Side-chain swaps in a nanobody against a bacterial 4'-phosphopantetheinyl transferase

The target is a bacterial 4'-phosphopantetheinyl transferase, an enzyme that activates carrier proteins by attaching an arm taken from coenzyme A. Its site is built from helices, loops and a few strand residues, with hydrophobic patches set among charged side chains. The binder is a nanobody of 122 residues, and numbering is sequential along each chain.

Target sequence: MQLQIDPQQVHLWHLYVPEQDDAACEEATMALMTPEERAKHGRFHFARDRRRYLMTRGLIRTLLSRYAPIAPRDWEFESNAYGRPAIANALPQARRLRFNISHSASLMVAALTVEREVGVDVEHTARNAPLEIAEHFFSAKEARALGQLPAGLQPARFWDLWTLKESYIKARGMGLSIPLDRFSFGLDEGGGTAIAFGHDLADDAPQRWRFWRMQPDDAHAVALCIERKTAEDVQIACFKATPLLASVEEFQGTVTRQSPGS

Starting nanobody: EVQLVESGGGLVQPGGSLTLSCAASGSTFYYYTMAWYRQAPGKKRELVAGIDKDGITDYMDSVKGRFTISRDNAKNSVYLQMNSLRAEDTAVYYCAATLDEFESSDDDYEYWGQGTLVTVSS

The two are predicted to dock like this:
């Protein structure tokens, strides 16, 4: 079944990965992979890494085929100078697609859009937040604001900042060449947020980007960053899926923070 | 980029314990998946234990229950606590790092320490 996506939309897919292996599902997923991907899958030493790779490649290949008439095994990818994958297929309907994927614990999230930069980050927040790294990775302003909160509120603030900052880095597609301490997110009590750049981070501007912080369940935080291309705002459609897209359900996403729409 | 320096190797009796340390330089330590590898004389280098940026650990079967990998992001350090040591644990132990948590094979780790020798007397 082919889905439609407008230039002003982003589709945000949620896949909950089962904890137990399913041999039939794994075999079906392996059949969608290229020989190179199968070889890489076999090189992982730990079973968790192999399963994660398998599920990630299965999701991407099946998902992209819902947006263009290319069979899952026929999708081609190339990397930019910093390692971010992009679609290499010549078909215009395929080349217009942009995607980014993230996973944490049992949840994989994939963002799809058209001819815009996009980044997504998901974090399992039921674990201890690594608050000790804030002084080294957050801007001085962010670290101060975090430290001024009561201790019980600091983990939630940490995850808000971390996911938003990671979504931006992924949308830029330049890896760690953009240090996290060179930009800041302001977070207000009404759920607003805004990015600000230090003067050292040349050639970027807050109005270029649109942000959402979302809560798909009690255990995960998601942040989405998308490049603004026009004055019109971007619309988010949220989907839940099972492996191989065996079932798909559209749902209303829970937005806990966002940047201005215009 | 990152430089890795191991320490803590030495001579130990079977059944004994040893803690290896790996100090990492650089500002991006948190992002790395860290691992310990070992290489015994005449054998290929093998992955012993790994820990990703979120603290999730994995171990080769022969060391499960005996070895513990941990990381301290404030000190940019990775540790390998080795208990119940056996003669077959004798090897040079290497600290390794990569940014891609999905690439845990030997060929995919980008940065390597010089190694520290562990000898378990038989």
């Amino acid at each position: 079944m082919q889905l439609q996506i407008d230039p002003q939309q982003v589709h945000l897919w949620h896949l909950y990965v089962p904890e137990q292996d399913d041999a039939a599902c794994e075999e079906a997923t392996m059949a969608l992979m290229t020989p190179e991907e199968r070889a890489k899958h076999g090189r992982f030493h730990f079973a968790r890494d192999r399963r994660r790779y398998l599920m990630t490649r299965g999701l991407i290949r099946t998902l992209l085929s819902r947006y263009a008439p290319i069979a899952p095994r026929d999708w081609e990818f190339e990397s930019n100078a910093y390692g971010r994958p992009a679609i290499a297929n010549a078909l215009p309907q395929a080349r217009r697609l942009r995607f980014n994927i993230s996973h944490s614990a049992s949840l994989m999230v994939a963002a799809l859009t058209v001819e815009r930069e996009v980044g997504v980050d998901v974090e399992h927040t039921a674990r201890n937040a690594p608050l000790e790294i804030a002084e080294h990775f957050f801007s001085a302003k962010e670290a101060r604001a975090l430290g001024q909160l009561p201790a019980g509120l600091q983990p939630a603030r940490f995850w808000d900042l971390w996911t938003l900052k990671e979504s931006y880095i992924k949308a830029r597609g330049m890896g760690l060449s953009i240090p996290l301490d060179r930009f800041s997110f302001g977070l207000d009590e009404g759920g607003g947020t805004a990015i600000a750049f230090g003067h050292d981070l040349a050639d970027d501007a807050p109005q270029r980007w649109r942000f959402w912080r979302m809560q798909p369940d009690d255990a995960h935080a998601v942040a989405l960053c998308i490049e603004r291309k026009t004055a019109e705002d971007v619309q988010i459609a949220c989907f839940k899926a099972t492996p191989l897209l065996a079932s798909v359900e559209e749902f209303q996403g829970t937005v806990t923070r966002q940047s201005p729409g215009s | 980029e990152v430089q890795l320096v191991e320490s803590g190797g030495g001579l130990v009796q079977p059944g004994g314990s040893l803690t290896l340390s790996c100090a990492a330089s650089g500002s991006t330590f948190y992002y790395y998946t860290m691992a310990w590898y070992r290489q015994a004389p005449g054998k290929k280098r093998e992955l012993v234990a790994g820990i990703d940026k979120d603290g999730i650990t994995d171990y080769m079967d022969s060391v499960k229950g005996r070895f513990t990998i941990s990381r301290d992001n404030a000190k940019n350090s990775v540790y390998l606590q080795m208990n119940s040591l056996r003669a077959e644990d004798t090897a040079v132990y290497y600290c390794a790092a990569t940014l891609d948590e999905f690439e845990s094979s030997d060929d995919d780790y980008e940065y390597w320490g010089q190694g520290t020798l562990v000898t378990v007397s038989s």

At the start, the binder's CDR1 loop lays Y30 and Y31 against a patch around target F137 and W162. CDR2 forms salt bridges with target R48, E123 and R127, while F102 in CDR3 rests on target R52, Y53 and H103.

Nothing here has been assayed: the structures and all effects on binding are a model's predictions. Each mutant is made from, and compared with, the best design so far, called the reference.

1. Y59F leaves predicted binding about level. Binder position 59, in CDR2, only grazes target F46 with either ring, so the tyrosine hydroxyl appears to contribute little. The starting design remains the reference.

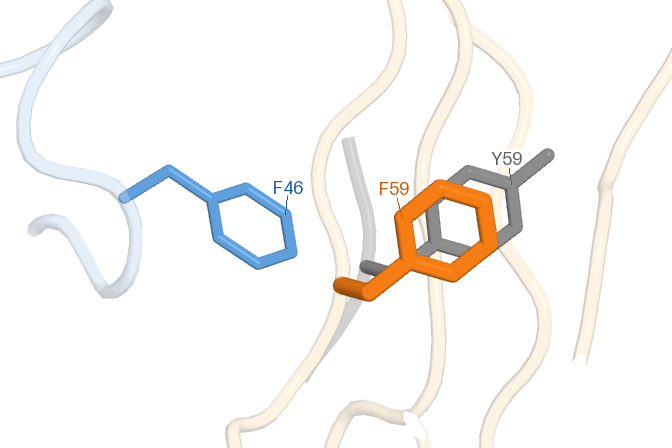
Y59F beside target F46, with the old side chain in gray, the new one in orange and the target in blue. Throughout, dashed lines are the polar contacts of just the one model drawn; the description keeps to bonds found in a majority of the models.

2. Introducing Y30I, D58V and L99F is predicted to lower binding sharply. In the reference, binder Y30 lies against target P130, I133, F137 and W162, binder D58 pairs with target R48, and binder L99 brushes target L176. The mutant cannot be placed reliably, so its contacts are unknown. Losing a broad ring and a salt bridge is a plausible cause, though the swaps cannot be judged separately. None is kept.

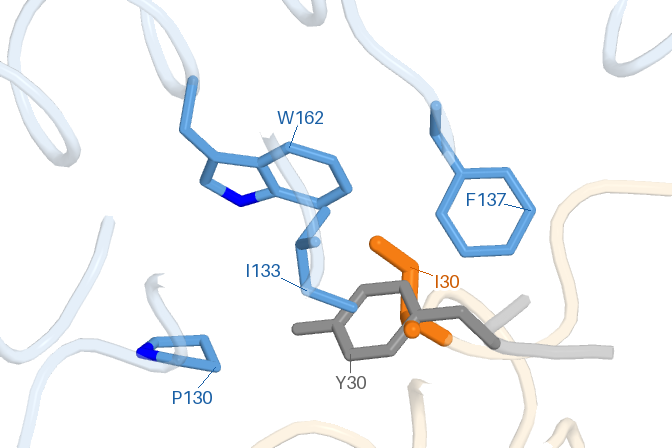
The Y30I swap, with target P130, I133, F137 and W162.

3. When D54E is introduced into the reference, predicted binding improves. In CDR2, the aspartate forms a salt bridge with target R127. Glutamate gives up that bridge but still lies against the arginine, and it adds a hydrogen bond to target S104. Both acids sit near the like charge of target E123, so the benefit may come from the reach of one extra methylene. Elsewhere, binder F102 moves toward target G83 and R84. This mutant becomes the reference.

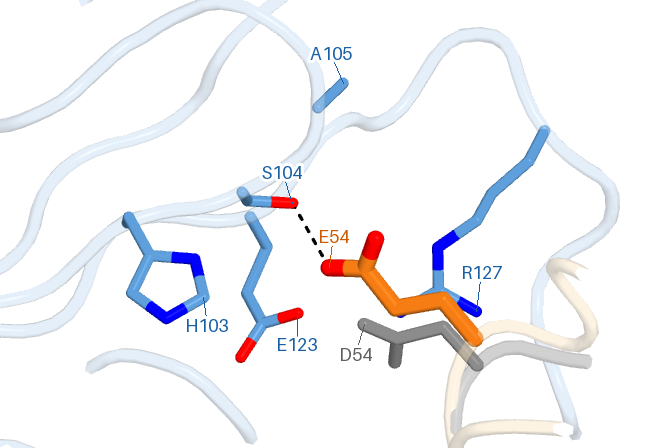
D54E among target H103, S104, A105, E123 and R127.

4. Combining Y30T, F102Y and D107E yields a binder expected to grip far less firmly. In the reference, binder Y30 covers its hydrophobic patch and hydrogen-bonds to target R127, binder F102 nestles among residues including target P85 and K170, and binder D107 meets target F44. No dependable structure emerges for the mutant. Threonine is probably too small to stand in for Y30, but the other swaps may share the blame. All are dropped.

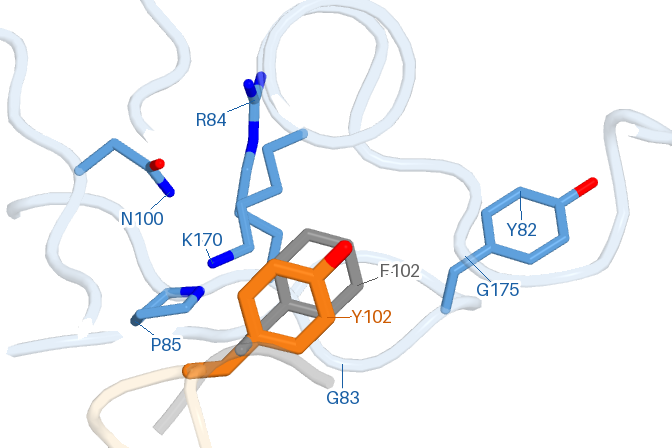
The F102Y swap, with target residues including G83, R84, P85 and K170.

5. Should E54S, E103V and S105I be made, modelled recognition of the target continues much as before. Serine at binder position 54 loses the hydrogen bond to target S104. In a shifted pose, the two CDR3 positions go from marginal to close contact: the valine meets target F46, and the isoleucine meets target K40, R43 and F44. Gains and losses may cancel, and the reference stands.

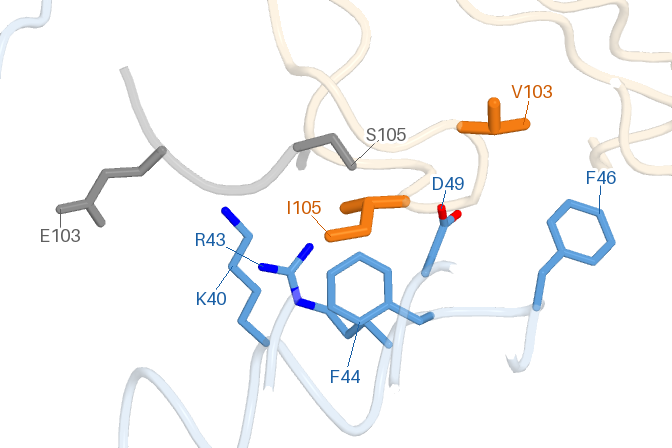
E103V and S105I near target K40, R43, F44, F46 and D49, with the old binder laid onto the new pose.

6. The S104N mutant is predicted to bind about as strongly as the reference. The binder's serine only skims target K40, and asparagine adds just a light touch on target P85, as suits a peripheral position. A salt bridge appears between binder D108 and target R43 without evident benefit. The swap is not kept.

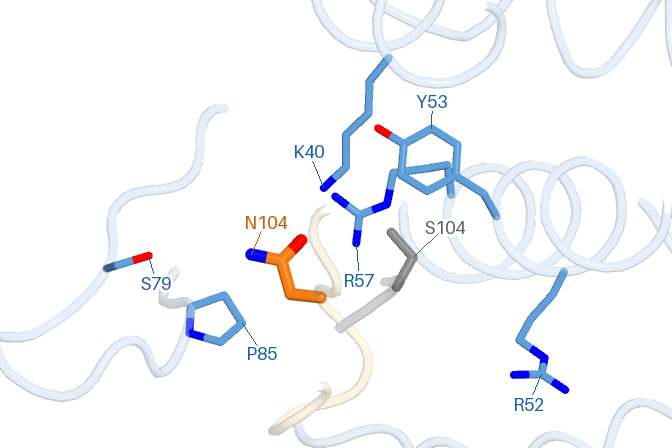
Binder swap S104N, with target residues including K40 and P85.

7. With D58K, L99D and S105G, predicted binding moves downward. Reversing the charge at binder position 58 trades a salt bridge with target R48 for one with target D49. Binder position 99 loses its slight contact with target L176, and the new glycine only grazes target F44. The pose shifts, costing binder Y31 its contact with target F137 and its hydrogen bond to target E166. The replacement bridge apparently cannot offset these changes, so the reference stays.

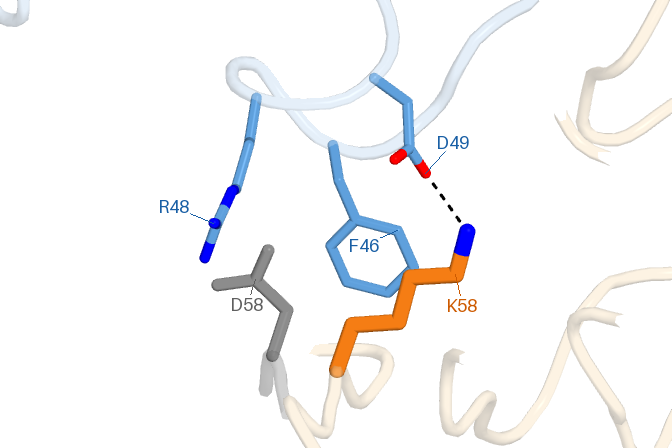
D58K beside target F46, R48 and D49.

8. Introducing I56N is expected to leave binding intact. Both side chains lie against target R48, which suggests that this CDR2 contact does not require a hydrophobic residue. The same arginine loses a salt bridge with binder D52 and gains a backbone hydrogen bond with binder T57. Isoleucine is retained.

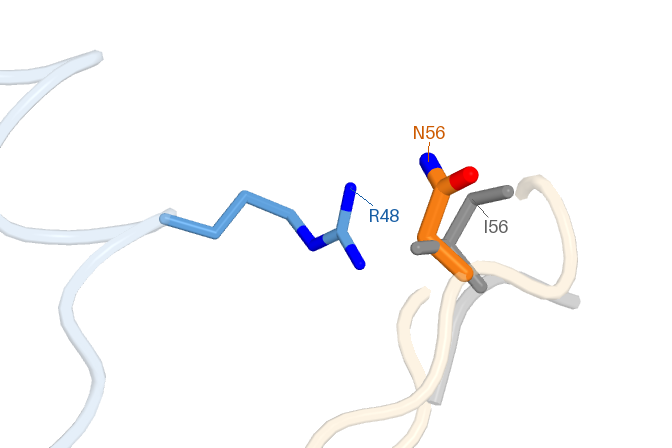
I56N beside target R48.

9. When S27M, E54Y and F102Y enter the reference, computed binding declines steeply. The methionine loses the serine's faint contacts with target H136 and F137. Binder Y54 hydrogen-bonds to target E123 in place of target S104, and binder Y102 leaves the surface around target G83 to touch only target R52. The pose shifts too. Disturbing two contact points at once may explain the drop, but no swap is isolated and none is kept.

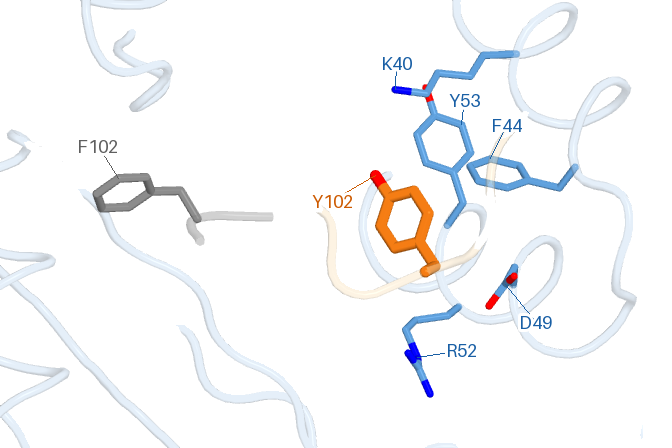
F102Y near target K40, F44, D49, R52 and Y53, with the old binder laid onto the new pose.

10. Together, T33K, G55E and T57A yield a binder predicted to grip more firmly. Their own contacts do not explain why: none of the old residues touches the target steadily, and among the new ones only the lysine comes close, near the like charge of target R52. The effect may be indirect, since binder D100 gains a salt bridge with that arginine, binder M60 reaches target F46, and binder I56 gains a backbone hydrogen bond with target R48. All three swaps pass into the new reference.

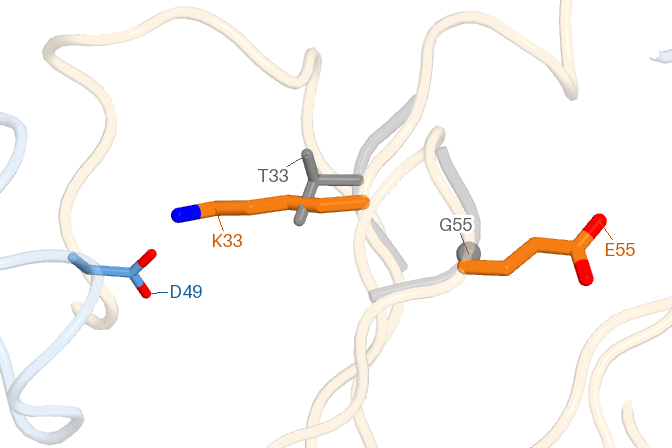
T33K and G55E, with target D49.

11. Should D100N be made, predicted recognition is essentially unaltered. Removing this CDR3 charge breaks the salt bridge with target R52, while binder K33 now pairs with target D49. The lost bridge is therefore either of little value or compensated. The reference keeps D100.

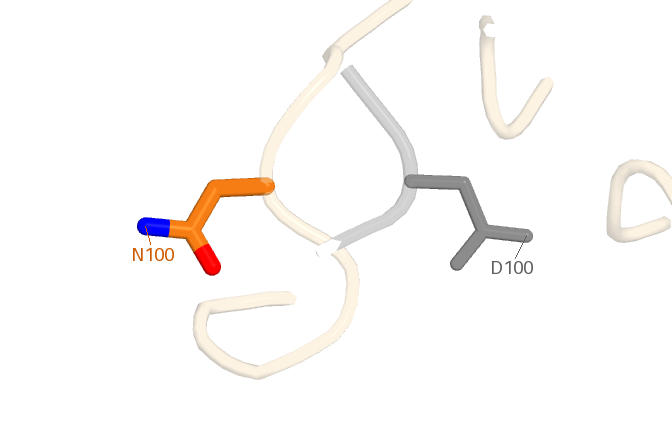
D100N, with the old binder laid onto the new pose and no target residue close enough to draw.

12. The D58Q mutant is predicted to bind less strongly. Glutamine still touches target F46 and R48 and adds a hydrogen bond to target D49, but it cannot form the aspartate's salt bridge with the arginine. Binder Y30 and Y31 also lose some packing. Because this swap is made alone, it points to the value of an acid here, in agreement with mutants 2 and 7. Aspartate stays.

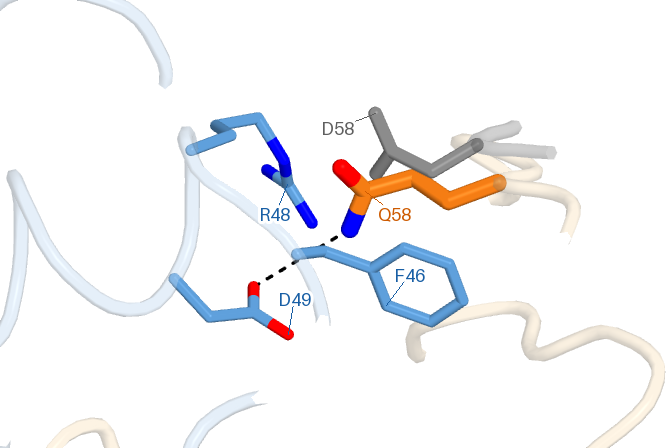
D58Q beside target F46, R48 and D49.

13. For E103P, S104G and S105D, the direction of predicted binding is upward. Proline gives up the glutamate's salt bridge with target R57 and backbone hydrogen bond with target K40, and glycine, like the serine before it, touches the target only lightly. The new aspartate turns a marginal position into a salt bridge with target R43, while binder K33 pairs with target D49. Proline and glycine may reshape CDR3 to present the acid, but credit belongs to the set, which becomes the reference.

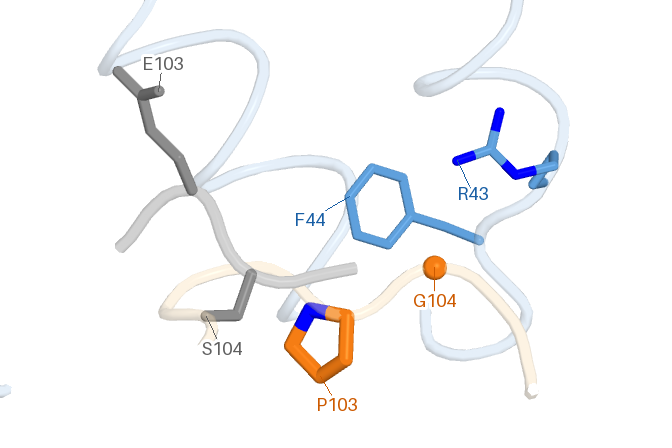
Binder swaps E103P and S104G near target R43 and F44, with the old binder laid onto the new pose.

14. Introducing Y31I, K53Q and F102Y greatly lowers modelled binding. Binder Y31 contacts target F137, W162 and L176 and hydrogen-bonds to target E166, whereas isoleucine reaches only the leucine. Binder position 53 loses a slight touch on target R127. Binder Y102 keeps the phenylalanine's contacts and adds hydrogen bonds to target T56 and H103. Y31I is thus the likeliest cause, although it is not tested alone. The reference is unchanged.

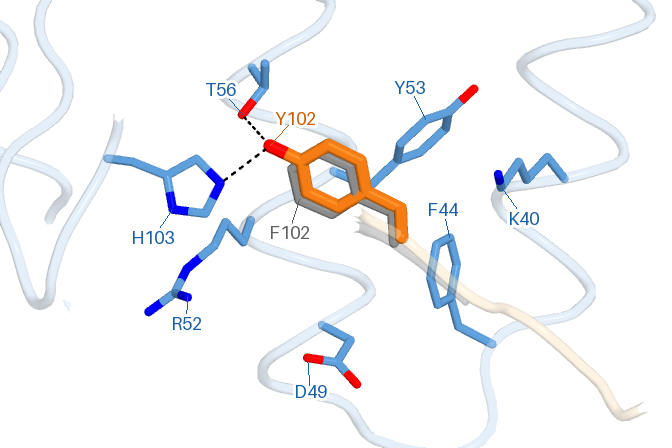
F102Y among target residues including F44, R52, Y53, T56 and H103.

15. When Y31M, D58W and P103N are introduced, predicted binding falls far below the reference. Methionine keeps contact with target W162 and E166 but lacks the tyrosine's hydrogen bond. Tryptophan loses the aspartate's hold on target F46 and R48, and asparagine gains a backbone hydrogen bond with target R57. The binder adopts a different pose, perhaps because two anchors weaken together. These swaps are discarded.

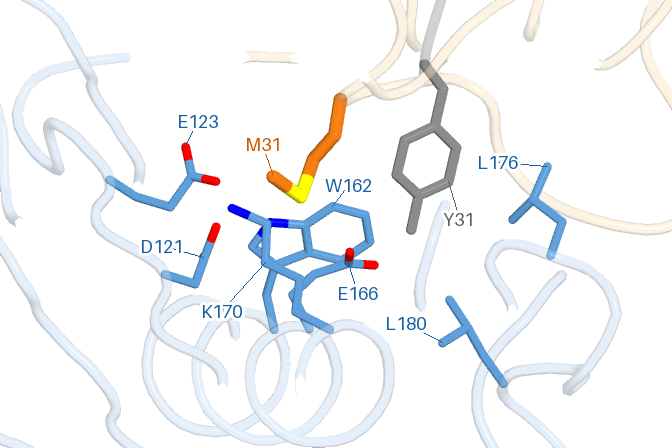
Y31M, with target residues including W162, E166 and L176.

The best design of the series is mutant 13, which carries T33K, D54E, G55E, T57A, E103P, S104G and S105D. It is predicted to bind far better than the start, and its interface is modelled with confidence.

Final nanobody: EVQLVESGGGLVQPGGSLTLSCAASGSTFYYYKMAWYRQAPGKKRELVAGIDKEEIADYMDSVKGRFTISRDNAKNSVYLQMNSLRAEDTAVYYCAATLDEFPGDDDDYEYWGQGTLVTVSS

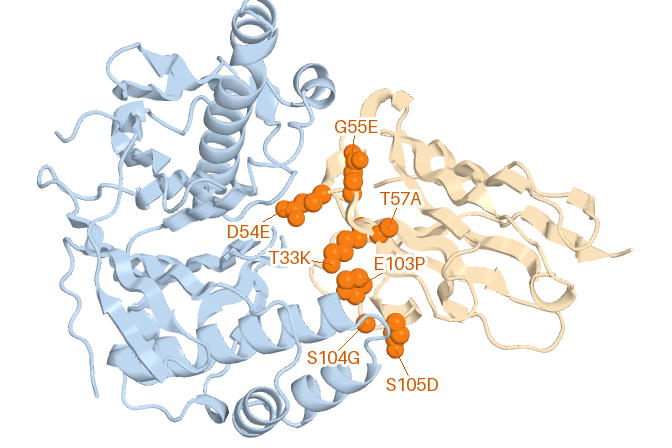
The final complex, with the target in pale blue, the binder in pale orange and side chains that differ from the start as orange spheres.

The predictions favor a binder that combines aromatic anchors with well-placed acids. Tyrosines at binder positions 30 and 31 cover the patch around target F137 and W162, and phenylalanine at binder position 102 sits among target F44, R52, Y53, T56 and H103. Every mutant that replaces one of these rings fares far worse, though always with other swaps present.

The clearest single preferences are aspartate at binder position 58, facing target R48, and glutamate over aspartate at binder position 54, reaching target S104. Two sets are favored as groups: binder K33, E55 and A57, with the lysine finally paired to target D49, and binder P103, G104 and D105, with the acid paired to target R43. Binder positions 56, 59 and 100 tolerate the swaps tried. The predictions argue against shrinking the CDR1 rings, removing the negative charge at binder position 58, or assuming that an added hydrogen bond or salt bridge is enough to improve a design.